Designing a minibinder against a bacterial Mrr domain protein

The target is a bacterial protein containing a type IV restriction endonuclease Mrr domain.

Target sequence: MLEDPVEQLAEWKRELEGAWRAIPKPFRNDHSVRRTLQCHLFARICSAEVRVVADYLPPRVQDRAVDLIVVREDLEIAWAICFDTLVALAAVKSLGSFAARNKVIFTTGMIEKKVQESRFFLNAEIQHVHLRPFDHFA

Its binding site combines the hydrophobic Leu89, Phe120 and Phe121 with the charged Lys93 and Glu117.

The starting binder, 74 residues long: GLSPEMRFYVGMAEYILEHADEVPDGMRLFLRELLEDIRKNINNPEELAVLQGYLREAVRKIVAWLREQREANQ

The two are predicted to dock like this:
């Protein structure tokens, strides 16, 4: 993993967009895309130095697990990661409920205006990266 | 029940949803989700305390945004 969180997010954005393009078109739906990206990133991050945990339900959170956490050997959480169509209250609450060095929501919504409107309630501790796998042509 | 502060922000949120047509759908959806979570957790003081923080911030941000939009339209 890269030391700079900004560079790390840029690398993951590129890789996740590629993974999305690789999903056969008849099987792309909101649910399958988000779950495939979660699995892709899980496999991408796994190494001897870190453990990746899927679907981590923080203490006191009842309904929205964090899709991935990246845990160092000293049990510090280096990354907490959610995949959502839009920036959602449930993800913001779940990510906000515990300490992690870096927190990110990747959004997959196809309607750009709705994705941008959903950022209104994002707090400063959570980074937002919108995935645009098909947006390289105007 | 709801604290006096919580009742105030719930009332403000309901007023915004009923009367502020210029608030975009994404912001309205978030506010509706907050109100629904509060209703579901009416007997859970610990969760209500968390939701009060989110509701207060959401209402304050929307009111500020509305003031900016209305001034820009003048």

The binder meets the site mainly through its second and third helices. Each variant is made from, and compared with, the best design so far, called the incumbent. All structures are computed, so read every binding effect as a prediction rather than a measurement.

Would D25E with F30Y likely compromise the binder's hold on the target?

Result: Unlikely; the predicted hold tightens. In helix 2, Tyr30 keeps the old ring's packing on target Leu89 and Phe121 and adds Ala88. The longer Glu25 brushes target Lys114 as well as Glu117. Binder Glu33, though unchanged, now packs against target Leu89 and hydrogen-bonds to the backbone of Leu89 and Ala90. Neither substitution can take sole credit, and both carry forward.

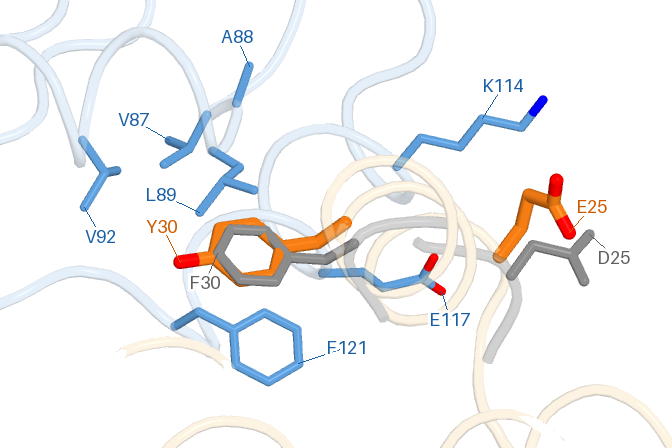
F30Y and D25E near target Leu89, Lys114, Glu117 and Phe121, with old side chains gray, new ones orange and target residues blue. Dashes in these pictures mark polar contacts in a single prediction; some don't hold up in repeat predictions, and the text doesn't count them.

How would E33W with D37G change engagement with the target?

Result: Predicted engagement weakens sharply, and no reliable pose emerges. Tryptophan cannot reproduce Glu33's carboxylate hydrogen bonds to the target backbone, while glycine removes Asp37's salt bridge to target Lys93 and may loosen helix 2.

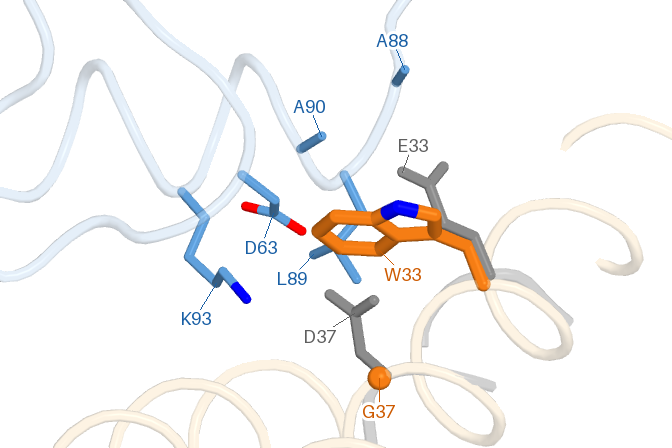
E33W and D37G laid onto the incumbent's pose, near target Leu89, Ala90 and Lys93.

Quick check on M27W with E46S: gain, loss, or wash?

Result: A large predicted loss, with no dependable pose. In helix 2, Met27 lies against target Phe120 and Phe121, where rigid tryptophan may not fit. In helix 3, serine gives up Glu46's salt bridge to target Arg60. Either could be responsible.

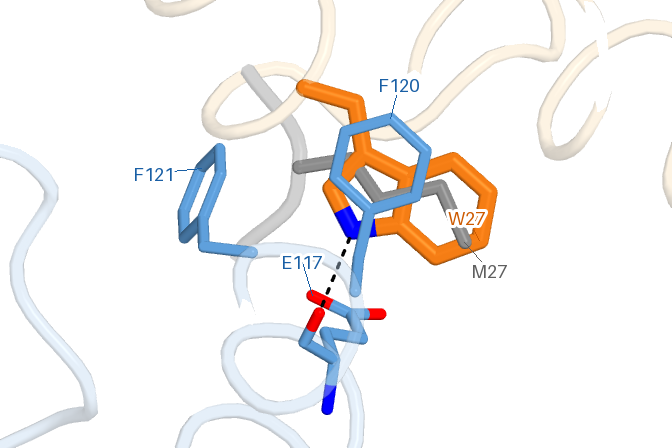
M27W beside target Glu117, Phe120 and Phe121.

Would M27Q alone likely loosen the binder's hold?

Result: Yes, the predicted hold is far weaker, and the binder's placement becomes uncertain. Glutamine is about as long as methionine but polar, which suggests that this incumbent relies on Met27's hydrophobic contact with the target phenylalanines.

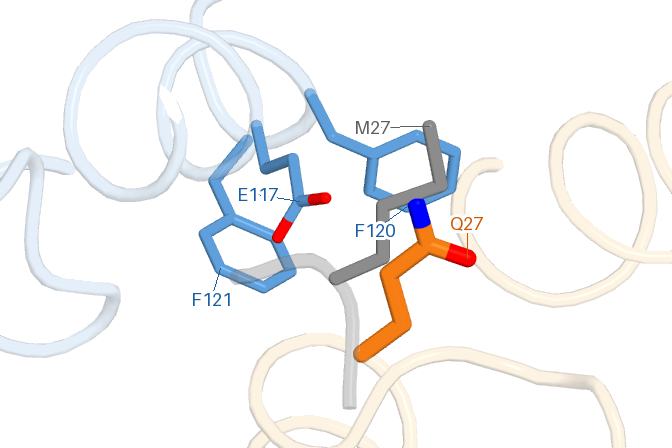
M27Q beside target Glu117, Phe120 and Phe121.

How would M27K with Y30F affect engagement?

Result: Modelled engagement falls steeply, leaving no clear pose. Lysine brings a charge to where Met27 meets the target's aromatic rings, plausibly a costly exchange. Position 30 also loses its hydroxyl, however, and the effects cannot be separated.

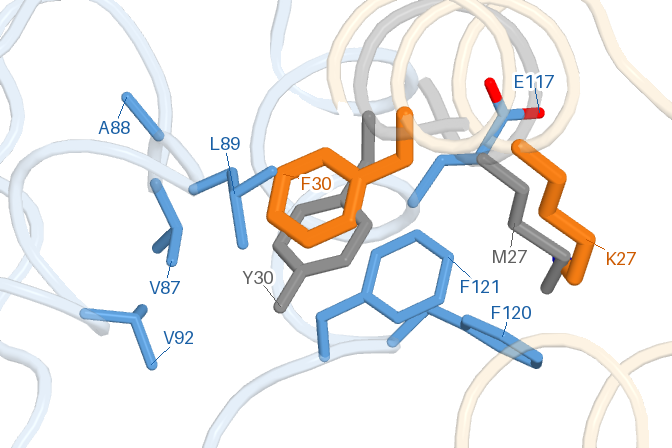
Y30F and M27K near target Leu89, Phe120 and Phe121.

E25K with E33F: gain, loss, or wash?

Result: A large computed loss, without a trustworthy pose. Lys25 reverses a charge near target Lys114 and Glu117. Phenylalanine at 33 is hydrophobic enough for target Leu89 but cannot make glutamate's hydrogen bonds to the backbone there.

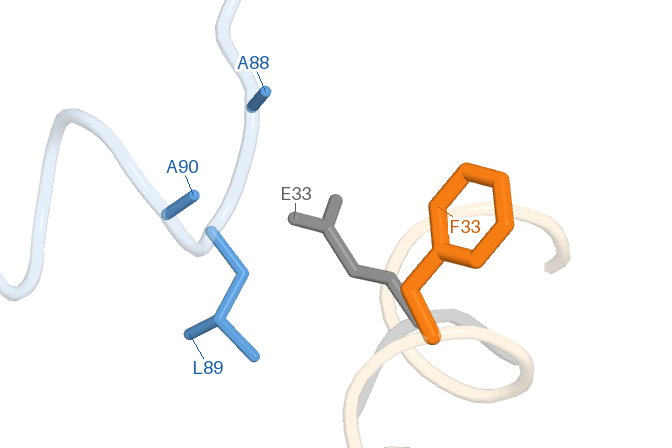
E33F laid onto the incumbent's pose, near target Ala88, Leu89 and Ala90.

Would Y30R with E47D likely compromise the hold?

Result: Yes, severely in the prediction, and no convincing complex forms. Arginine puts a charge in place of the ring lying against target Leu89 and Phe121. In helix 3, aspartate keeps Glu47's charge but may be too short to bridge to target Lys93.

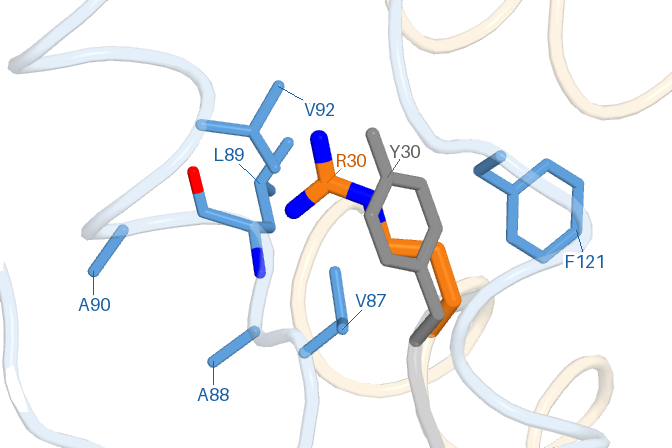
Y30R laid onto the incumbent's pose, near target Ala88, Leu89 and Phe121.

What would M27V with Y54W do to engagement?

Result: It is predicted to weaken greatly, with the pose unresolved. Short, branched valine may not reach the target phenylalanines as Met27 does. In helix 3, tryptophan may crowd target Leu89 and Lys93, where Tyr54 rests.

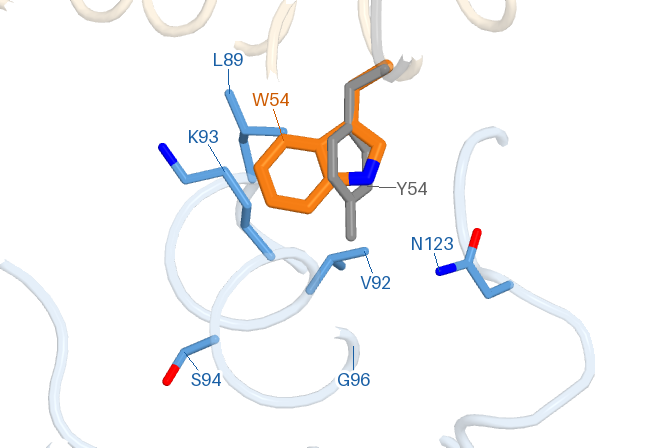
Y54W laid onto the incumbent's pose, near target Leu89, Val92 and Lys93.

Quick check on E33I with E47S: gain, loss, or wash?

Result: A heavy predicted loss, with no reliable placement. Isoleucine cannot hydrogen-bond to the target backbone as Glu33's side chain does, and serine cannot replace Glu47's salt bridge to target Lys93. Either polar contact may matter.

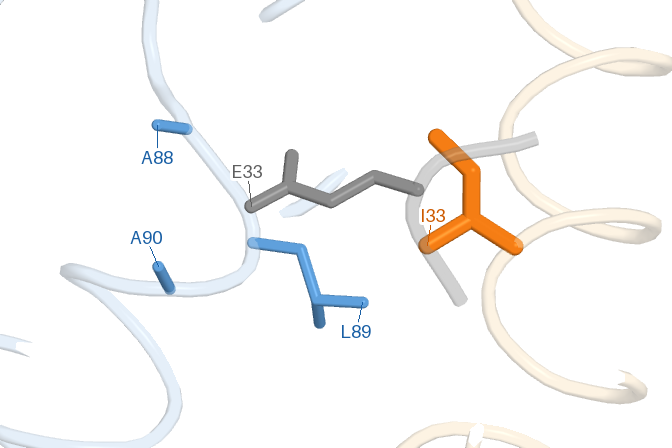
E33I beside target Ala88, Leu89 and Ala90.

Would A58K likely weaken the binder's grip?

Result: Yes, the modelled grip is far weaker and the pose uncertain. Ala58 in helix 3 sits directly against target Phe121. This lone substitution suggests that a space suited to a methyl group cannot accommodate a long, charged side chain.

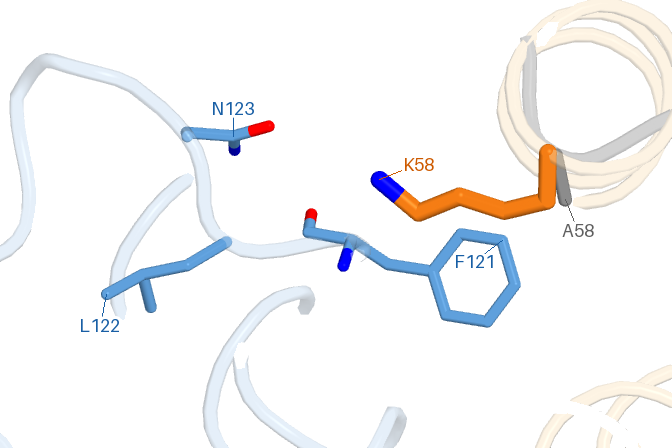
A58K laid onto the incumbent's pose, near target Phe121, Leu122 and Asn123.

How would E47D with K61E change engagement?

Result: Predicted engagement drops sharply, with no settled pose. Lys61 in helix 3 leans on target Phe120, probably through its hydrocarbon stem. Glutamate shortens that stem and reverses the charge, while Asp47 may compromise the bridge to target Lys93.

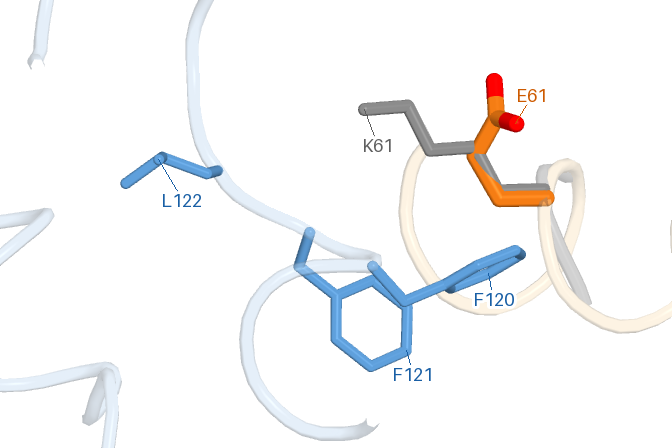
K61E laid onto the incumbent's pose, near target Phe120, Phe121 and Leu122.

Is E25R with L51V a gain, a loss, or a wash?

Result: A large predicted loss, with no credible pose. Leu51 in helix 3 packs against target Lys93, which the smaller valine may miss. Arg25 may be repelled by target Lys114, although Glu25 only grazes it.

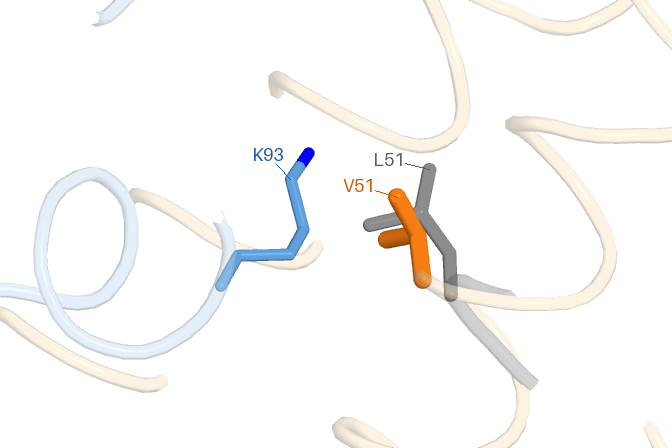
L51V laid onto the incumbent's pose, near target Lys93.

Would I16L with A20G likely compromise the hold?

Result: Yes, the predicted hold weakens. Position 16 in helix 1 and position 20 in the following loop make no consistent target contact before or after, so contacts do not explain this outcome.

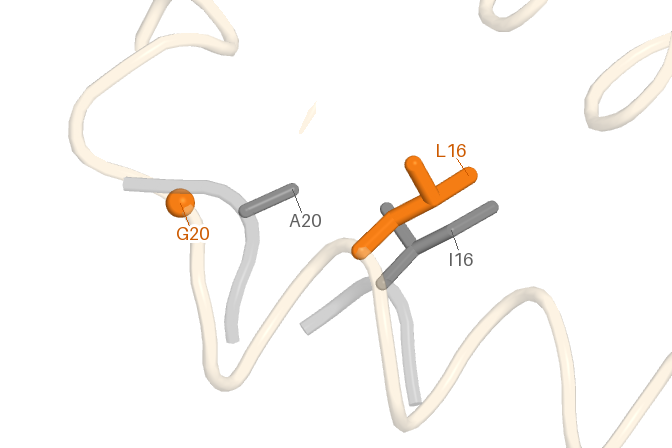
I16L and A20G, with no target residue close enough to draw.

How would E47D with K61I alter engagement?

Result: Computed engagement is much weaker, and the pose is undetermined. Isoleucine is hydrophobic but may fit target Phe120 less well than flexible lysine. Yet every variant carrying E47D fares badly, so shorter reach toward target Lys93 could also explain it.

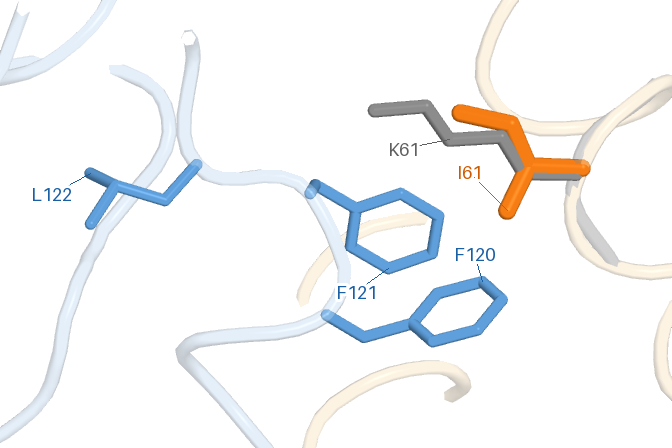
K61I laid onto the incumbent's pose, near target Phe120, Phe121 and Leu122.

Quick check on P24K with E25D: gain, loss, or wash?

Result: A predicted loss. In the loop before helix 2, Lys24 packs against target Glu117 as proline does, but Asp25 no longer reaches target Lys114. Binder Glu33 also loses its contacts with target Leu89 and Ala90, suggesting that residues near the helix's start influence how it sits farther along.

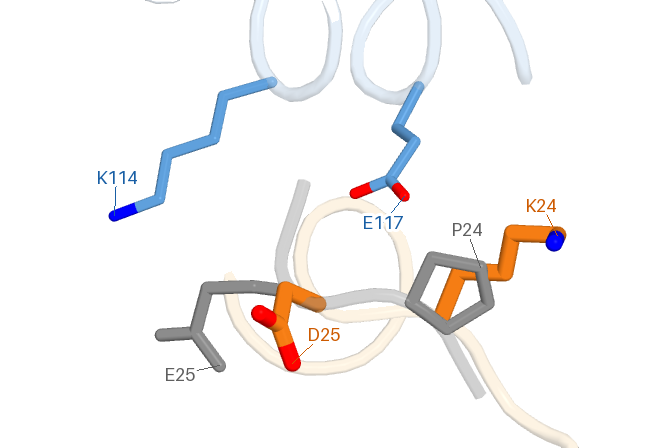
P24K and E25D beside target Lys114 and Glu117.

Would L29I likely loosen the binder's hold?

Result: Unlikely; the modelled hold tightens. Leu29 in helix 2 only skims target Leu86, whereas isoleucine packs against it. Branching closer to the backbone apparently puts the same hydrophobic bulk in a more useful place. L29I joins D25E and F30Y in the incumbent.

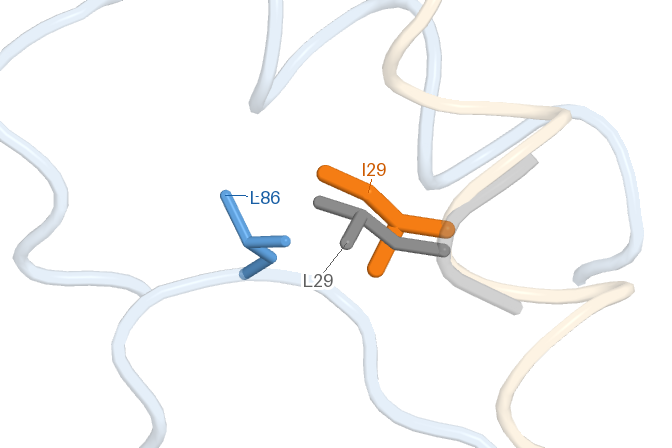
L29I beside target Leu86.

How would Y30K with E46D change engagement?

Result: Predicted engagement weakens greatly, with no dependable pose. Lysine removes the ring that meets target Leu89 and Phe121, and aspartate shortens the reach toward target Arg60. The echo of the Y30R variant suggests that position 30 prefers an aromatic, though neither variant isolates it.

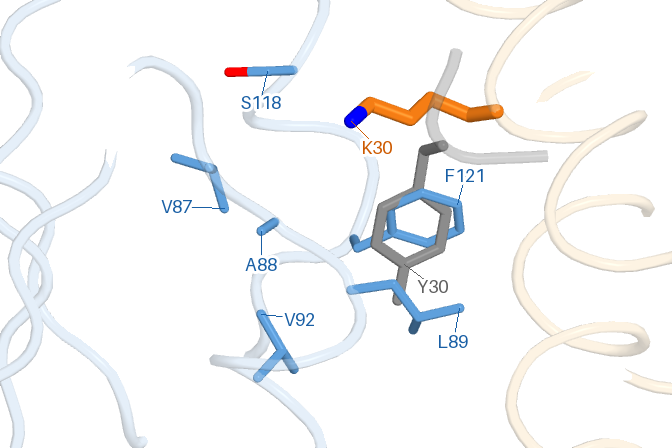
Y30K near target Ala88, Leu89 and Phe121.

P24G with M27Q: gain, loss, or wash?

Result: A large predicted gain, and both substitutions carry forward. Gly24 only grazes target Glu117, where proline packed, but Gln27 now packs there while retaining methionine's contacts with target Phe120 and Phe121. Binder Leu31 gains contact with target Phe121, and binder Ile62 with target Phe120. Since M27Q alone fares badly, context matters. Glycine may free the loop so that glutamine can settle, though Ile29, absent from that earlier variant, may also contribute.

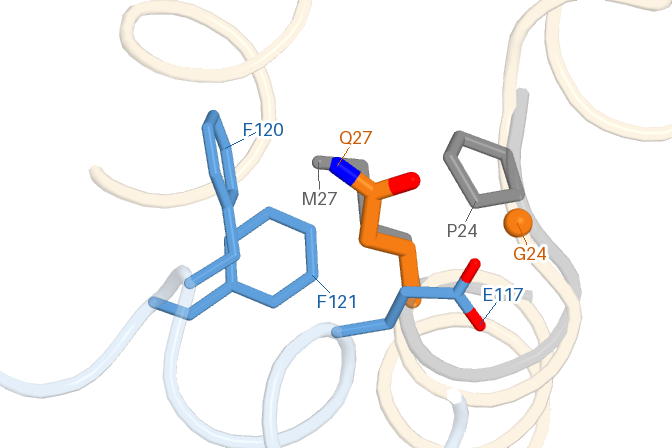
M27Q and P24G beside target Glu117, Phe120 and Phe121.

The best design carries P24G, D25E, M27Q, L29I and F30Y. It has a confidently modelled interface and is predicted to be far better than the start.

Final sequence: GLSPEMRFYVGMAEYILEHADEVGEGQRIYLRELLEDIRKNINNPEELAVLQGYLREAVRKIVAWLREQREANQ

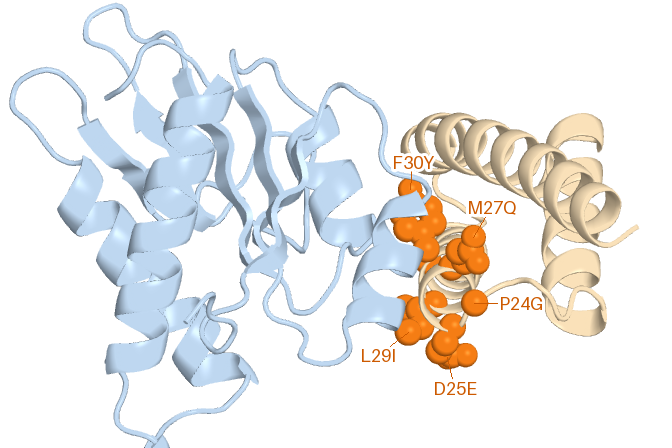
The whole final complex, with the target pale blue, the binder pale orange and side chains that differ from the start as orange spheres.

The predictions favor a binder that surrounds target Phe120 and Phe121, using a small Ala58, hydrophobic Leu31, Ile62 and Trp65, and a long Lys61. At binder position 27, glutamine is favored alongside Gly24 and Ile29; without them, methionine fares best. An aromatic at binder position 30 spans target Leu89 and Phe121, Ile29 covers target Leu86, and Leu51 and Tyr54 rest against target Lys93.

The favored polar residues on the binder are acidic: Glu25 near target Lys114, Glu33 at the target's Leu89 backbone, and Asp37 and Glu47 paired with target Lys93. The predictions discourage lysine at 58 and, less certainly because the evidence comes from paired substitutions, positive charge at 25, 27 or 30, hydrophobic replacements at 33, and shorter side chains at 47.